A tryptophan in a loop, with histidines and a phenylalanine a little further along the chain, marks one part of the binding site on this target, a DUF1801 domain-containing protein from Mycoplasmatota. The binder is a 68-residue miniprotein with two helices. Every structure and outcome here is a model's prediction, and none has been checked by experiment.

Target sequence: MSVIEPVVTKKHAAGTTPWRYPHHFPGKDHMMEKPTTLSAFAETLSEQGKAYFAELQALLHEADPDVCGTLFVHQPYYYSPRYETVKFHQRPSVMLTFFKDHVNVFAPGNIKYEPLLSDYRFTAKHTMQIDFDQPLHKELLVSLFKDSLHPKAA

Starting binder: MSEKKKKIAEILLDILEIIYRLDQALEEIAEKLLREGDFDKFKKIVEKIEKARELYEKIDELYERVSQ

Co-folded model of the target and the binder:
């Protein structure tokens, strides 16, 4: 019977690294190649996707210069470090998913800003969809991201 | 060291592997739900991921103690 040596995991500030697996188990699941960093994720995108990803990340940083960005369930995930001790399902966050011709933005602020961003498509569940032939409304998006990362900030 | 401790450690490692495989499956489901735009169901799966990871940490702590 094999003995798996314990992996010494040094705790990092919450939000810099998602959950780690301290043991490596044989099998193809840990052999699957998926990006583990935002930079590696960007390399999977088309040229248009990369451009929108870079701009959206810049707007997130403008909304909160201390914003933490990471991958969660293999997708870009952003949150304020003030919520680093809050569990993922409760933490205010912005997530992005990329498709061939558009990006989906999941953010708590979508509902409030939908009337002001009416040239973007919004799903019935309030997902914002930005086509790669549309300009980014930077000031409105920064405000949306501010409200999303810091809900009820007075 | 004790043969009973070795058997217990092996059982704990098997449990850790089961939880790890469950976590991987839940992550795949969550990713699919997110990409389909079902954020409500996505968050419910994320809750299960967090519970699985909490259990993993508890079992791993027991494994460490038994392996000392």

Each step makes replacements in the incumbent, the best binder so far. They come in pairs, so explanations for an outcome are inferences.

## Step 1: positions 27 and 46

Binder Glu27, in the first helix, packs against target Val73, while Val46, in the second, meets target Phe72, Phe88 and His89. What follows from p.Glu27Gln and p.Val46Ala?

Prediction: The variant binds more tightly and becomes the incumbent. Gln27 hydrogen-bonds to target His74, and Ala46 keeps Phe72 and His89. A smaller side chain may fit better against these rings, though the new bond could also contribute.

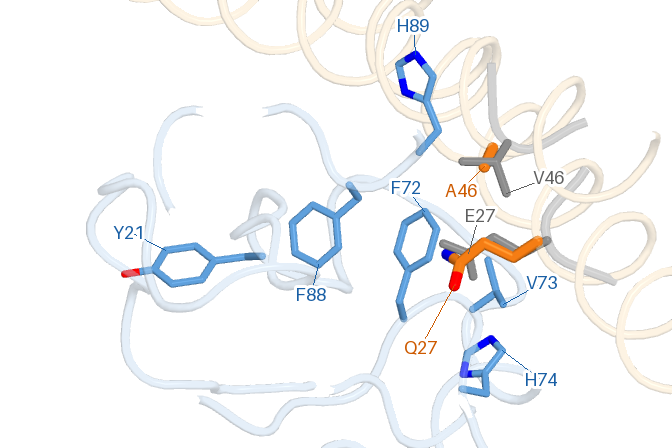
Replacements p.Val46Ala and p.Glu27Gln near target Phe72, His74 and His89, with old side chains gray, new ones orange and target residues blue. Throughout, dashed lines are the polar contacts of just the one model drawn; only those that persist from model to model count as bonds in the text.

## Step 2: positions 42 and 64

Binder Phe42 rests on target Phe72, Val73 and Met95, and Glu64 forms a salt bridge with target Arg20. How do p.Phe42Val and p.Glu64Tyr fare?

Prediction: The pair underperforms in silico and is dropped. Val42 only grazes Phe72, and Tyr64 finds no lasting partner. Valine is probably too short to cover this hydrophobic patch, and the lost salt bridge may add to the cost.

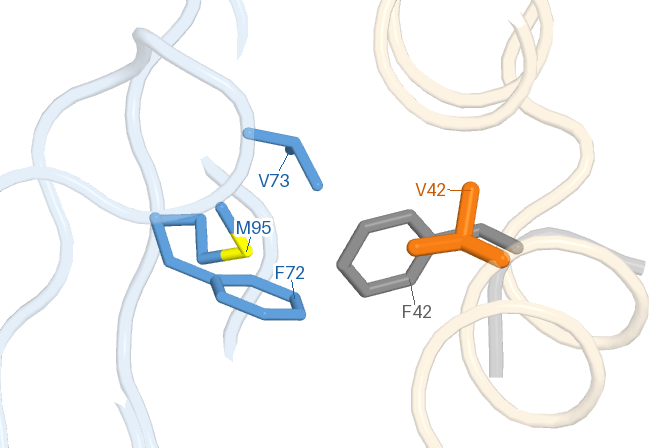
Replacement p.Phe42Val beside target Phe72, Val73 and Met95.

## Step 3: positions 13 and 54

Binder Leu13 just brushes target Arg20, His24 and Phe25, while Glu54 pairs with target Lys87. What do p.Leu13Tyr and p.Glu54Asp do?

Prediction: The effect is positive, giving a new incumbent. The binder shifts, Tyr13 packs against target His23 and Phe25, and Asp54 keeps the salt bridge. Binder Tyr56 also reaches Phe25. Added ring-to-ring packing is a plausible reason.

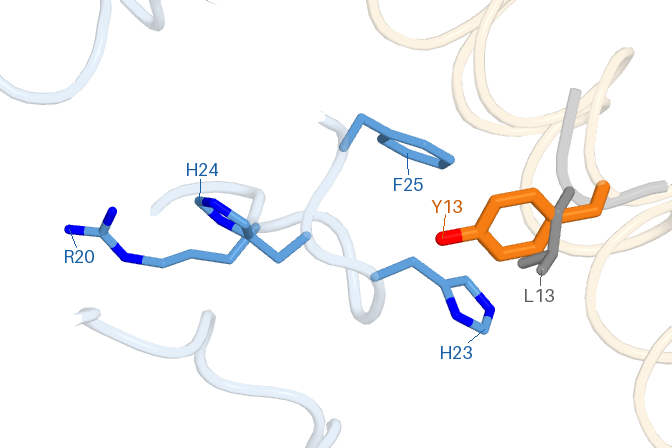
Replacement p.Leu13Tyr near target Arg20, His23, His24 and Phe25.

## Step 4: positions 23 and 42

Binder Asp23 lies against target Tyr21 and hydrogen-bonds to it, and Phe42 covers target Phe72, Val73 and Met95. What happens with p.Asp23Tyr and p.Phe42Leu?

Prediction: This design is far less likely to bind, and the incumbent stays. The model cannot place it reliably, so no contacts explain the result. Crowding at position 23 and thinner packing at 42 are both possible.

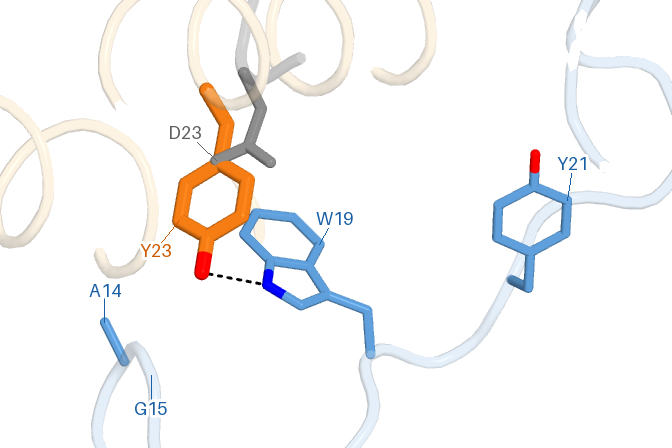
Replacement p.Asp23Tyr near target Trp19 and Tyr21.

## Step 5: positions 23 and 34

Binder Asp23 bonds to target Tyr21, while Leu34 sits against target Gln75, Met95, Thr97 and Phe106, all on strands. How does the binder respond to p.Asp23Glu and p.Leu34Ser?

Prediction: It binds much more weakly, and the pair is discarded. Glu23 preserves the Tyr21 contacts, but Ser34 scarcely reaches leucine's partners. A small polar side chain probably leaves this largely nonpolar surface unfilled.

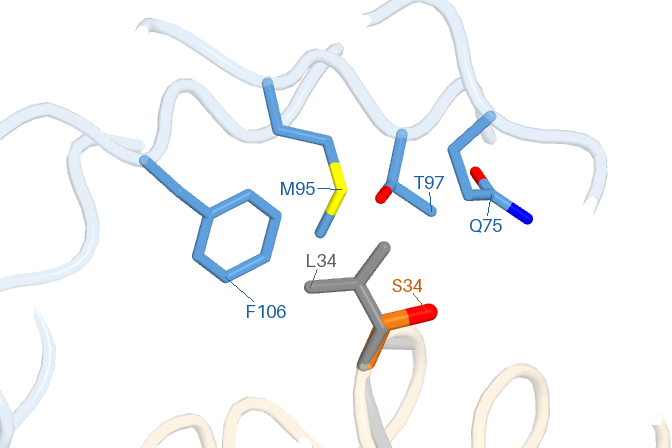
Replacement p.Leu34Ser facing target Gln75, Met95, Thr97 and Phe106.

## Step 6: positions 21 and 23

Binder Arg21 hydrogen-bonds to the backbone of target Pro26, and Asp23 to target Tyr21. What comes of p.Arg21Asn with p.Asp23Glu?

Prediction: Binding is about unchanged, and the incumbent remains. Asn21 loses steady contact, while Glu23 again holds Tyr21. The arginine's bond seems dispensable, and tolerance of Glu23 here points to Ser34 as the trouble in step 5.

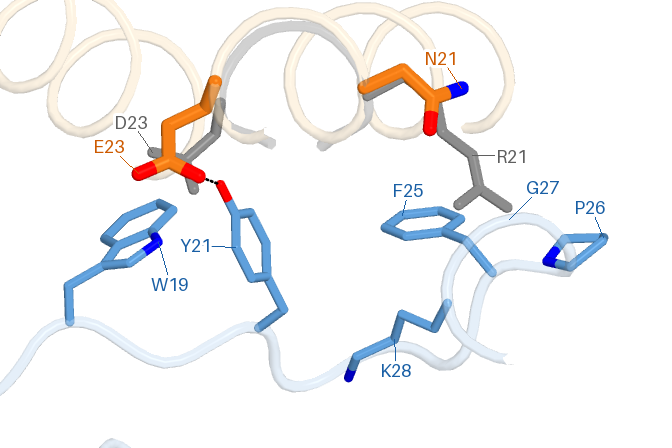
Replacements p.Asp23Glu and p.Arg21Asn near target Trp19, Tyr21 and Pro26.

## Step 7: positions 23 and 46

Binder Asp23 contacts target Tyr21, and Ala46 nestles against target Phe72 and His89. What is the effect of p.Asp23Pro and p.Ala46Asp?

Prediction: It is strongly negative, and neither is kept. No dependable binding arrangement emerges. Proline can disrupt a helix, and aspartate would push a charge against a phenylalanine ring, so either could be responsible.

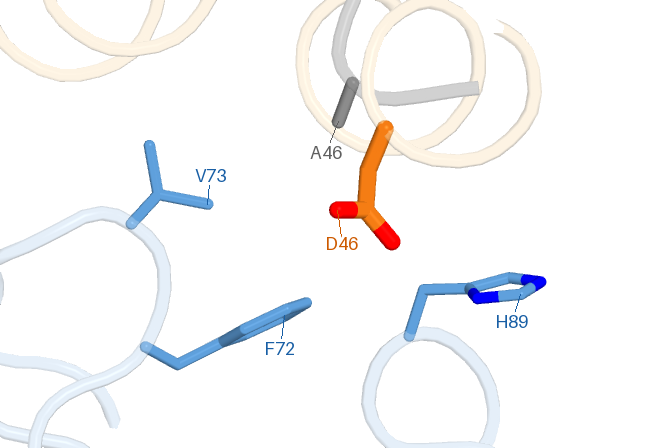
Replacement p.Ala46Asp near target Phe72, Val73 and His89.

## Step 8: positions 20 and 28

Binder Tyr20 packs against target Tyr21 and Phe25 and hydrogen-bonds to target Asp29, while Glu28 skims target His30. Where do p.Tyr20Met and p.Glu28Ser lead?

Prediction: The variant performs much like the incumbent, which stays. Met20 keeps both aromatic partners, adds target Lys28 and makes a backbone hydrogen bond to Tyr21. Ser28 has no steady contact. Methionine's flexible nonpolar chain apparently stands in for the ring.

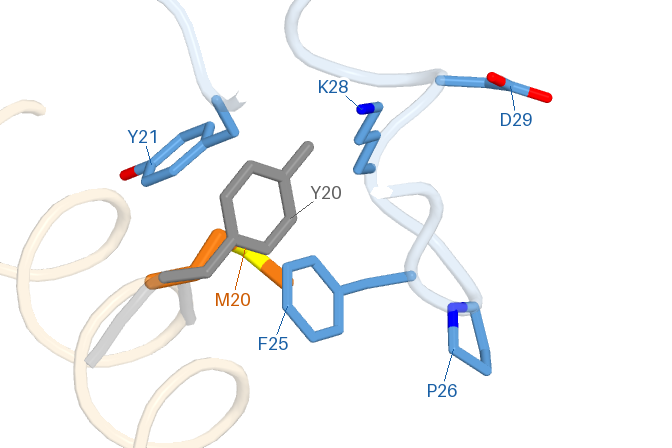
Replacement p.Tyr20Met among target Tyr21, Phe25, Lys28 and Asp29.

## Step 9: positions 31 and 34

Binder Glu31 forms a salt bridge with target Lys34, touches His74 and hydrogen-bonds to Gln75. Binder Leu34 lies on target Gln75, Met95, Thr97 and Phe106. What do p.Glu31Gln and p.Leu34Tyr bring?

Prediction: Binding becomes far less likely, and the pair is set aside. The complex is too uncertain to read contacts from. Tyrosine may be too bulky for leucine's place, although the charge at 31 is lost as well.

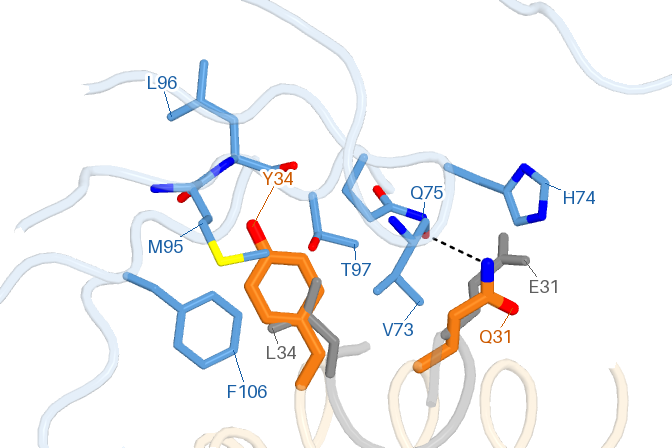
Replacements p.Leu34Tyr and p.Glu31Gln near target His74, Gln75, Met95, Thr97 and Phe106.

## Step 10: positions 35 and 50

Binder Arg35 packs against target Thr97 and Phe99 and bonds to the Phe98 backbone. Binder Glu50, beside target Lys87, hydrogen-bonds to the backbone of Phe88 and His89 and to the His89 ring. How do p.Arg35Leu and p.Glu50Lys compare?

Prediction: They underperform badly in silico and are dropped. Leu35 retains only Thr97, and Lys50 still packs but loses the hydrogen bonds. Lysine cannot accept bonds from backbone NH groups as a carboxylate can, and target Lys87 may repel it.

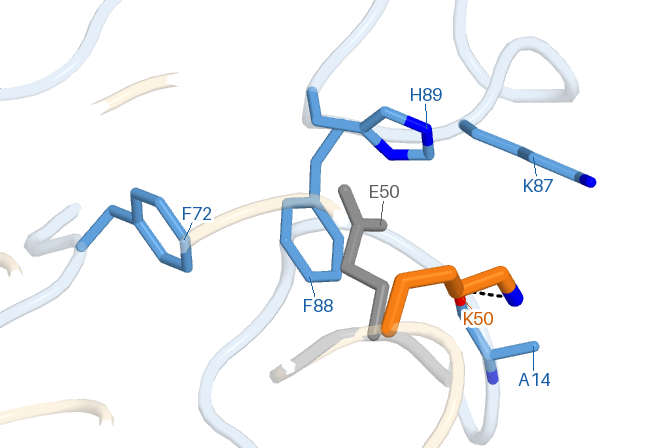
Replacement p.Glu50Lys beside target Lys87, Phe88 and His89.

## Step 11: positions 27 and 31

Binder Gln27 touches target Met31 and bonds to His74, while Glu31 engages target Lys34, His74 and Gln75. What results from p.Gln27Ile and p.Glu31Gln?

Prediction: The effect is neutral, so the incumbent holds. Ile27 packs against target Val73, and Gln31 bonds to that residue's backbone. New contacts may offset the lost salt bridge, which makes Tyr34 the likelier problem in step 9.

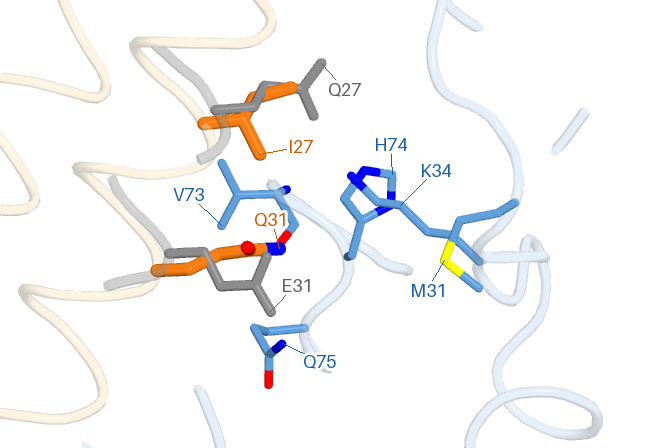
Replacements p.Glu31Gln and p.Gln27Ile near target Lys34, Val73, His74 and Gln75.

## Step 12: positions 28 and 56

Binder Glu28 hardly reaches target His30, whereas Tyr56 packs against target Trp19, Tyr21, Pro22 and Phe25. What follows p.Glu28Phe and p.Tyr56Asn?

Prediction: The variant binds about as well and is not adopted. Phe28 finds no steady partner, and Asn56 keeps only Trp19. The binder shifts, so that its residues 13, 16 and 17 leave target Phe25 while 19, 20 and 23 meet Trp19. One aromatic surface may compensate for the other.

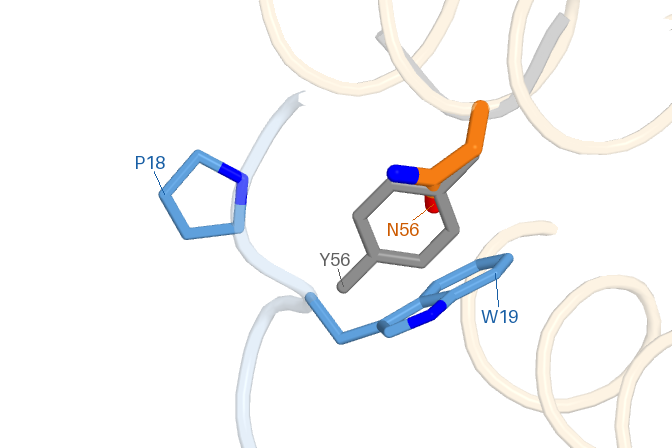
Replacement p.Tyr56Asn near target Pro18 and Trp19, with the old binder laid onto the new pose.

## Step 13: positions 46 and 57

Binder Ala46 touches target Phe72 and His89, and Glu57 grazes target Trp19. What do p.Ala46Ile and p.Glu57Gln change?

Prediction: Binding is much worse, and the incumbent is retained. Ile46 adds target Phe88 and Gln57 packs against Trp19, but binder Glu50 loses its bond to the His89 backbone. Bulk at 46 may wedge the surfaces apart, consistent with step 1.

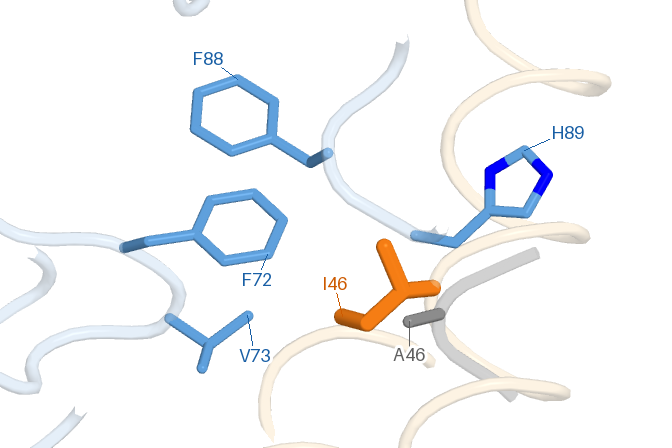
Replacement p.Ala46Ile against target Phe72, Phe88 and His89.

## Step 14: positions 27 and 60

Binder Gln27 contacts target Met31 and His74, and Asp60 hydrogen-bonds to target His23. How do p.Gln27Glu and p.Asp60Glu turn out?

Prediction: The variant is about as likely to bind, and the incumbent stands. Glu27 still bonds to His74, while Glu60 only brushes His23. Since restoring glutamate at 27 seems to cost little, Ala46 may have mattered more in step 1.

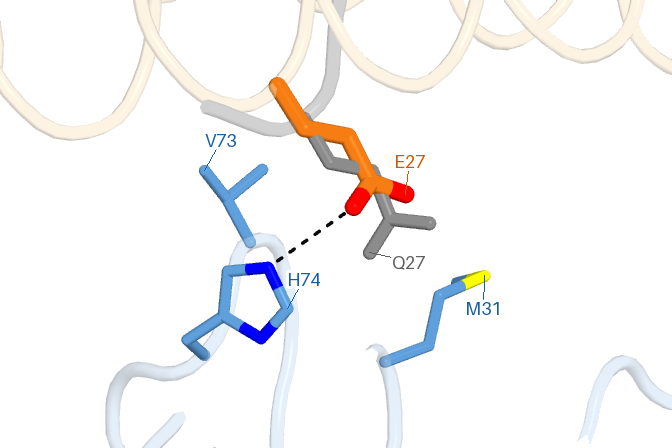
Replacement p.Gln27Glu near target Met31, Val73 and His74.

## Step 15: positions 30 and 50

Binder Ala30 packs against target Val73, and Glu50 lies along target Lys87, Phe88 and His89, hydrogen-bonding to the latter two. What is the outcome of p.Ala30Gly and p.Glu50Asp?

Prediction: The variant outperforms the incumbent in silico and replaces it. Asp50 preserves the hydrogen bonds, and Gly30 makes only faint contact with Val73. Binder Glu31 gains Val73, and Tyr20 and Asp23 reach target Trp19, though Gln27 loses its bond to His74. Shorter side chains may let the helices settle closer.

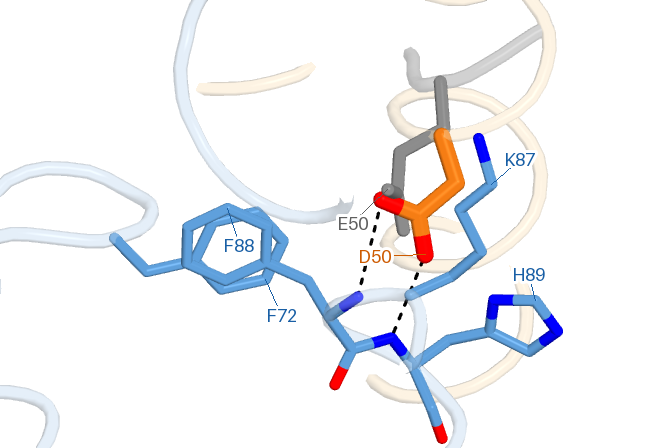
Replacement p.Glu50Asp beside target Lys87, Phe88 and His89.

## Step 16: positions 42 and 53

Binder Phe42 covers target Phe72, Val73 and Met95, while Arg53 lies along target Thr17, Pro18 and Trp19. What happens with p.Phe42Leu and p.Arg53Leu?

Prediction: The design binds more weakly and is not kept. Leu53 trades Thr17 for target Phe88, but Leu42 loses Phe72 and only skims the others. Binder Asp40 also loses its salt bridge to target Lys125. As with valine, leucine probably covers too little of the patch.

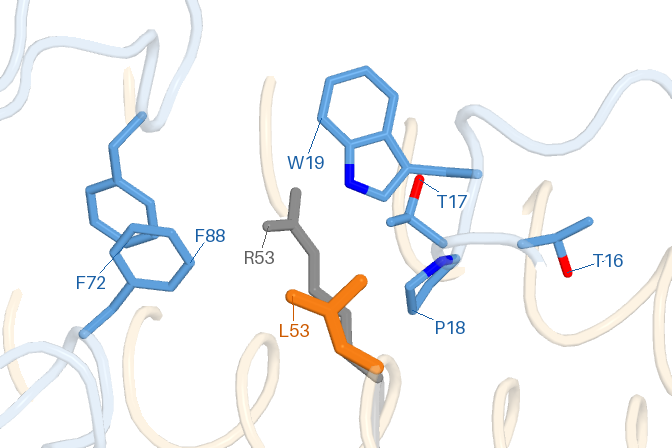
Replacement p.Arg53Leu near target Thr17, Pro18, Trp19 and Phe88.

## Step 17: positions 35 and 47

Binder Arg35 spans target Thr97 and Phe99 and bonds to the Phe98 backbone, while Glu47 touches target His89. What do p.Arg35Glu and p.Glu47Asp do?

Prediction: The effect is sharply negative, leaving the incumbent in place. Asp47 gains a hydrogen bond to His89, but Glu35 barely reaches Phe99. Like leucine, glutamate lacks arginine's reach and cannot donate a side-chain hydrogen bond to a backbone carbonyl, which may explain the loss.

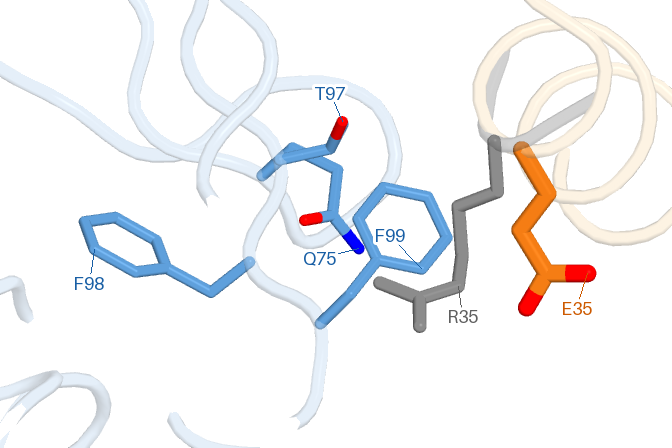
Replacement p.Arg35Glu near target Thr97, Phe98 and Phe99.

## Step 18: positions 31 and 42

Binder Glu31 pairs with target Lys34, touches Val73 and bonds to His74 and Gln75. Binder Phe42 rests on target Phe72, Val73 and Met95. How do p.Glu31Tyr and p.Phe42Ala fare?

Prediction: The variant is far less likely to bind and is discarded. It has no reliable placement, so contacts offer no explanation. Alanine would strip away the hydrophobic packing, and tyrosine may crowd a polar site.

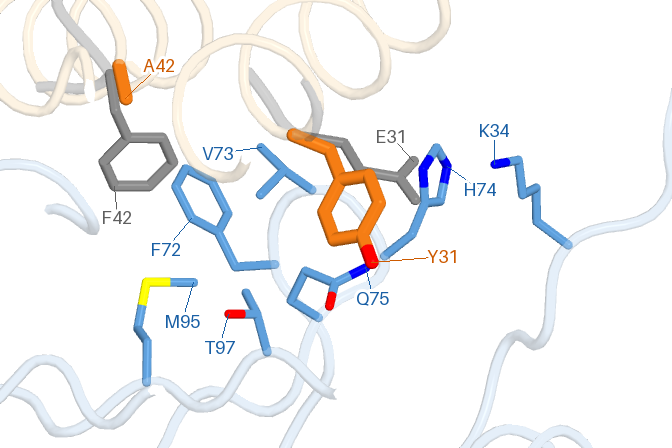
Replacements p.Glu31Tyr and p.Phe42Ala near target Lys34, Phe72, Gln75 and Met95, with the variant laid onto the earlier design's pose.

## What the predictions favor

The best design overall comes from step 15 and carries p.Leu13Tyr, p.Glu27Gln, p.Ala30Gly, p.Val46Ala, p.Glu50Asp and p.Glu54Asp. It is predicted to bind far better than the starting binder, with a confidently modelled interface.

Final binder: MSEKKKKIAEILYDILEIIYRLDQALQEIGEKLLREGDFDKFKKIAEKIDKARDLYEKIDELYERVSQ

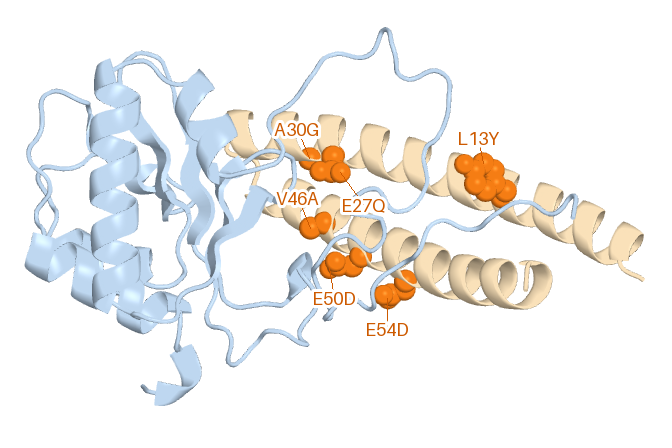
The whole final complex, with the target pale blue, the binder pale orange and side chains that differ from the start as orange spheres.

The predictions favor a hydrophobic center, with binder Leu34 against target Met95, Thr97 and Phe106, and binder Phe42 against target Phe72, Val73 and Met95. Beside it, they favor a small residue at 46, a short acid at 50 to hydrogen-bond with target Phe88 and His89, and arginine at 35 to reach the target Phe98 backbone.

Binder Tyr13 suits the target's His23 and Phe25, Asp54 pairs with target Lys87, and position 31 appears to suit glutamate or glutamine. Binder positions 20, 21, 27, 28, 56 and 60 tolerate the alternatives tried.

With the caution that every replacement had a partner, the predictions argue against shrinking Phe42, putting serine or tyrosine at 34, adding bulk or charge at 46, reversing the charge at 50, or giving up Arg35. Tyrosine or proline at 23 and tyrosine at 31 are also suspect.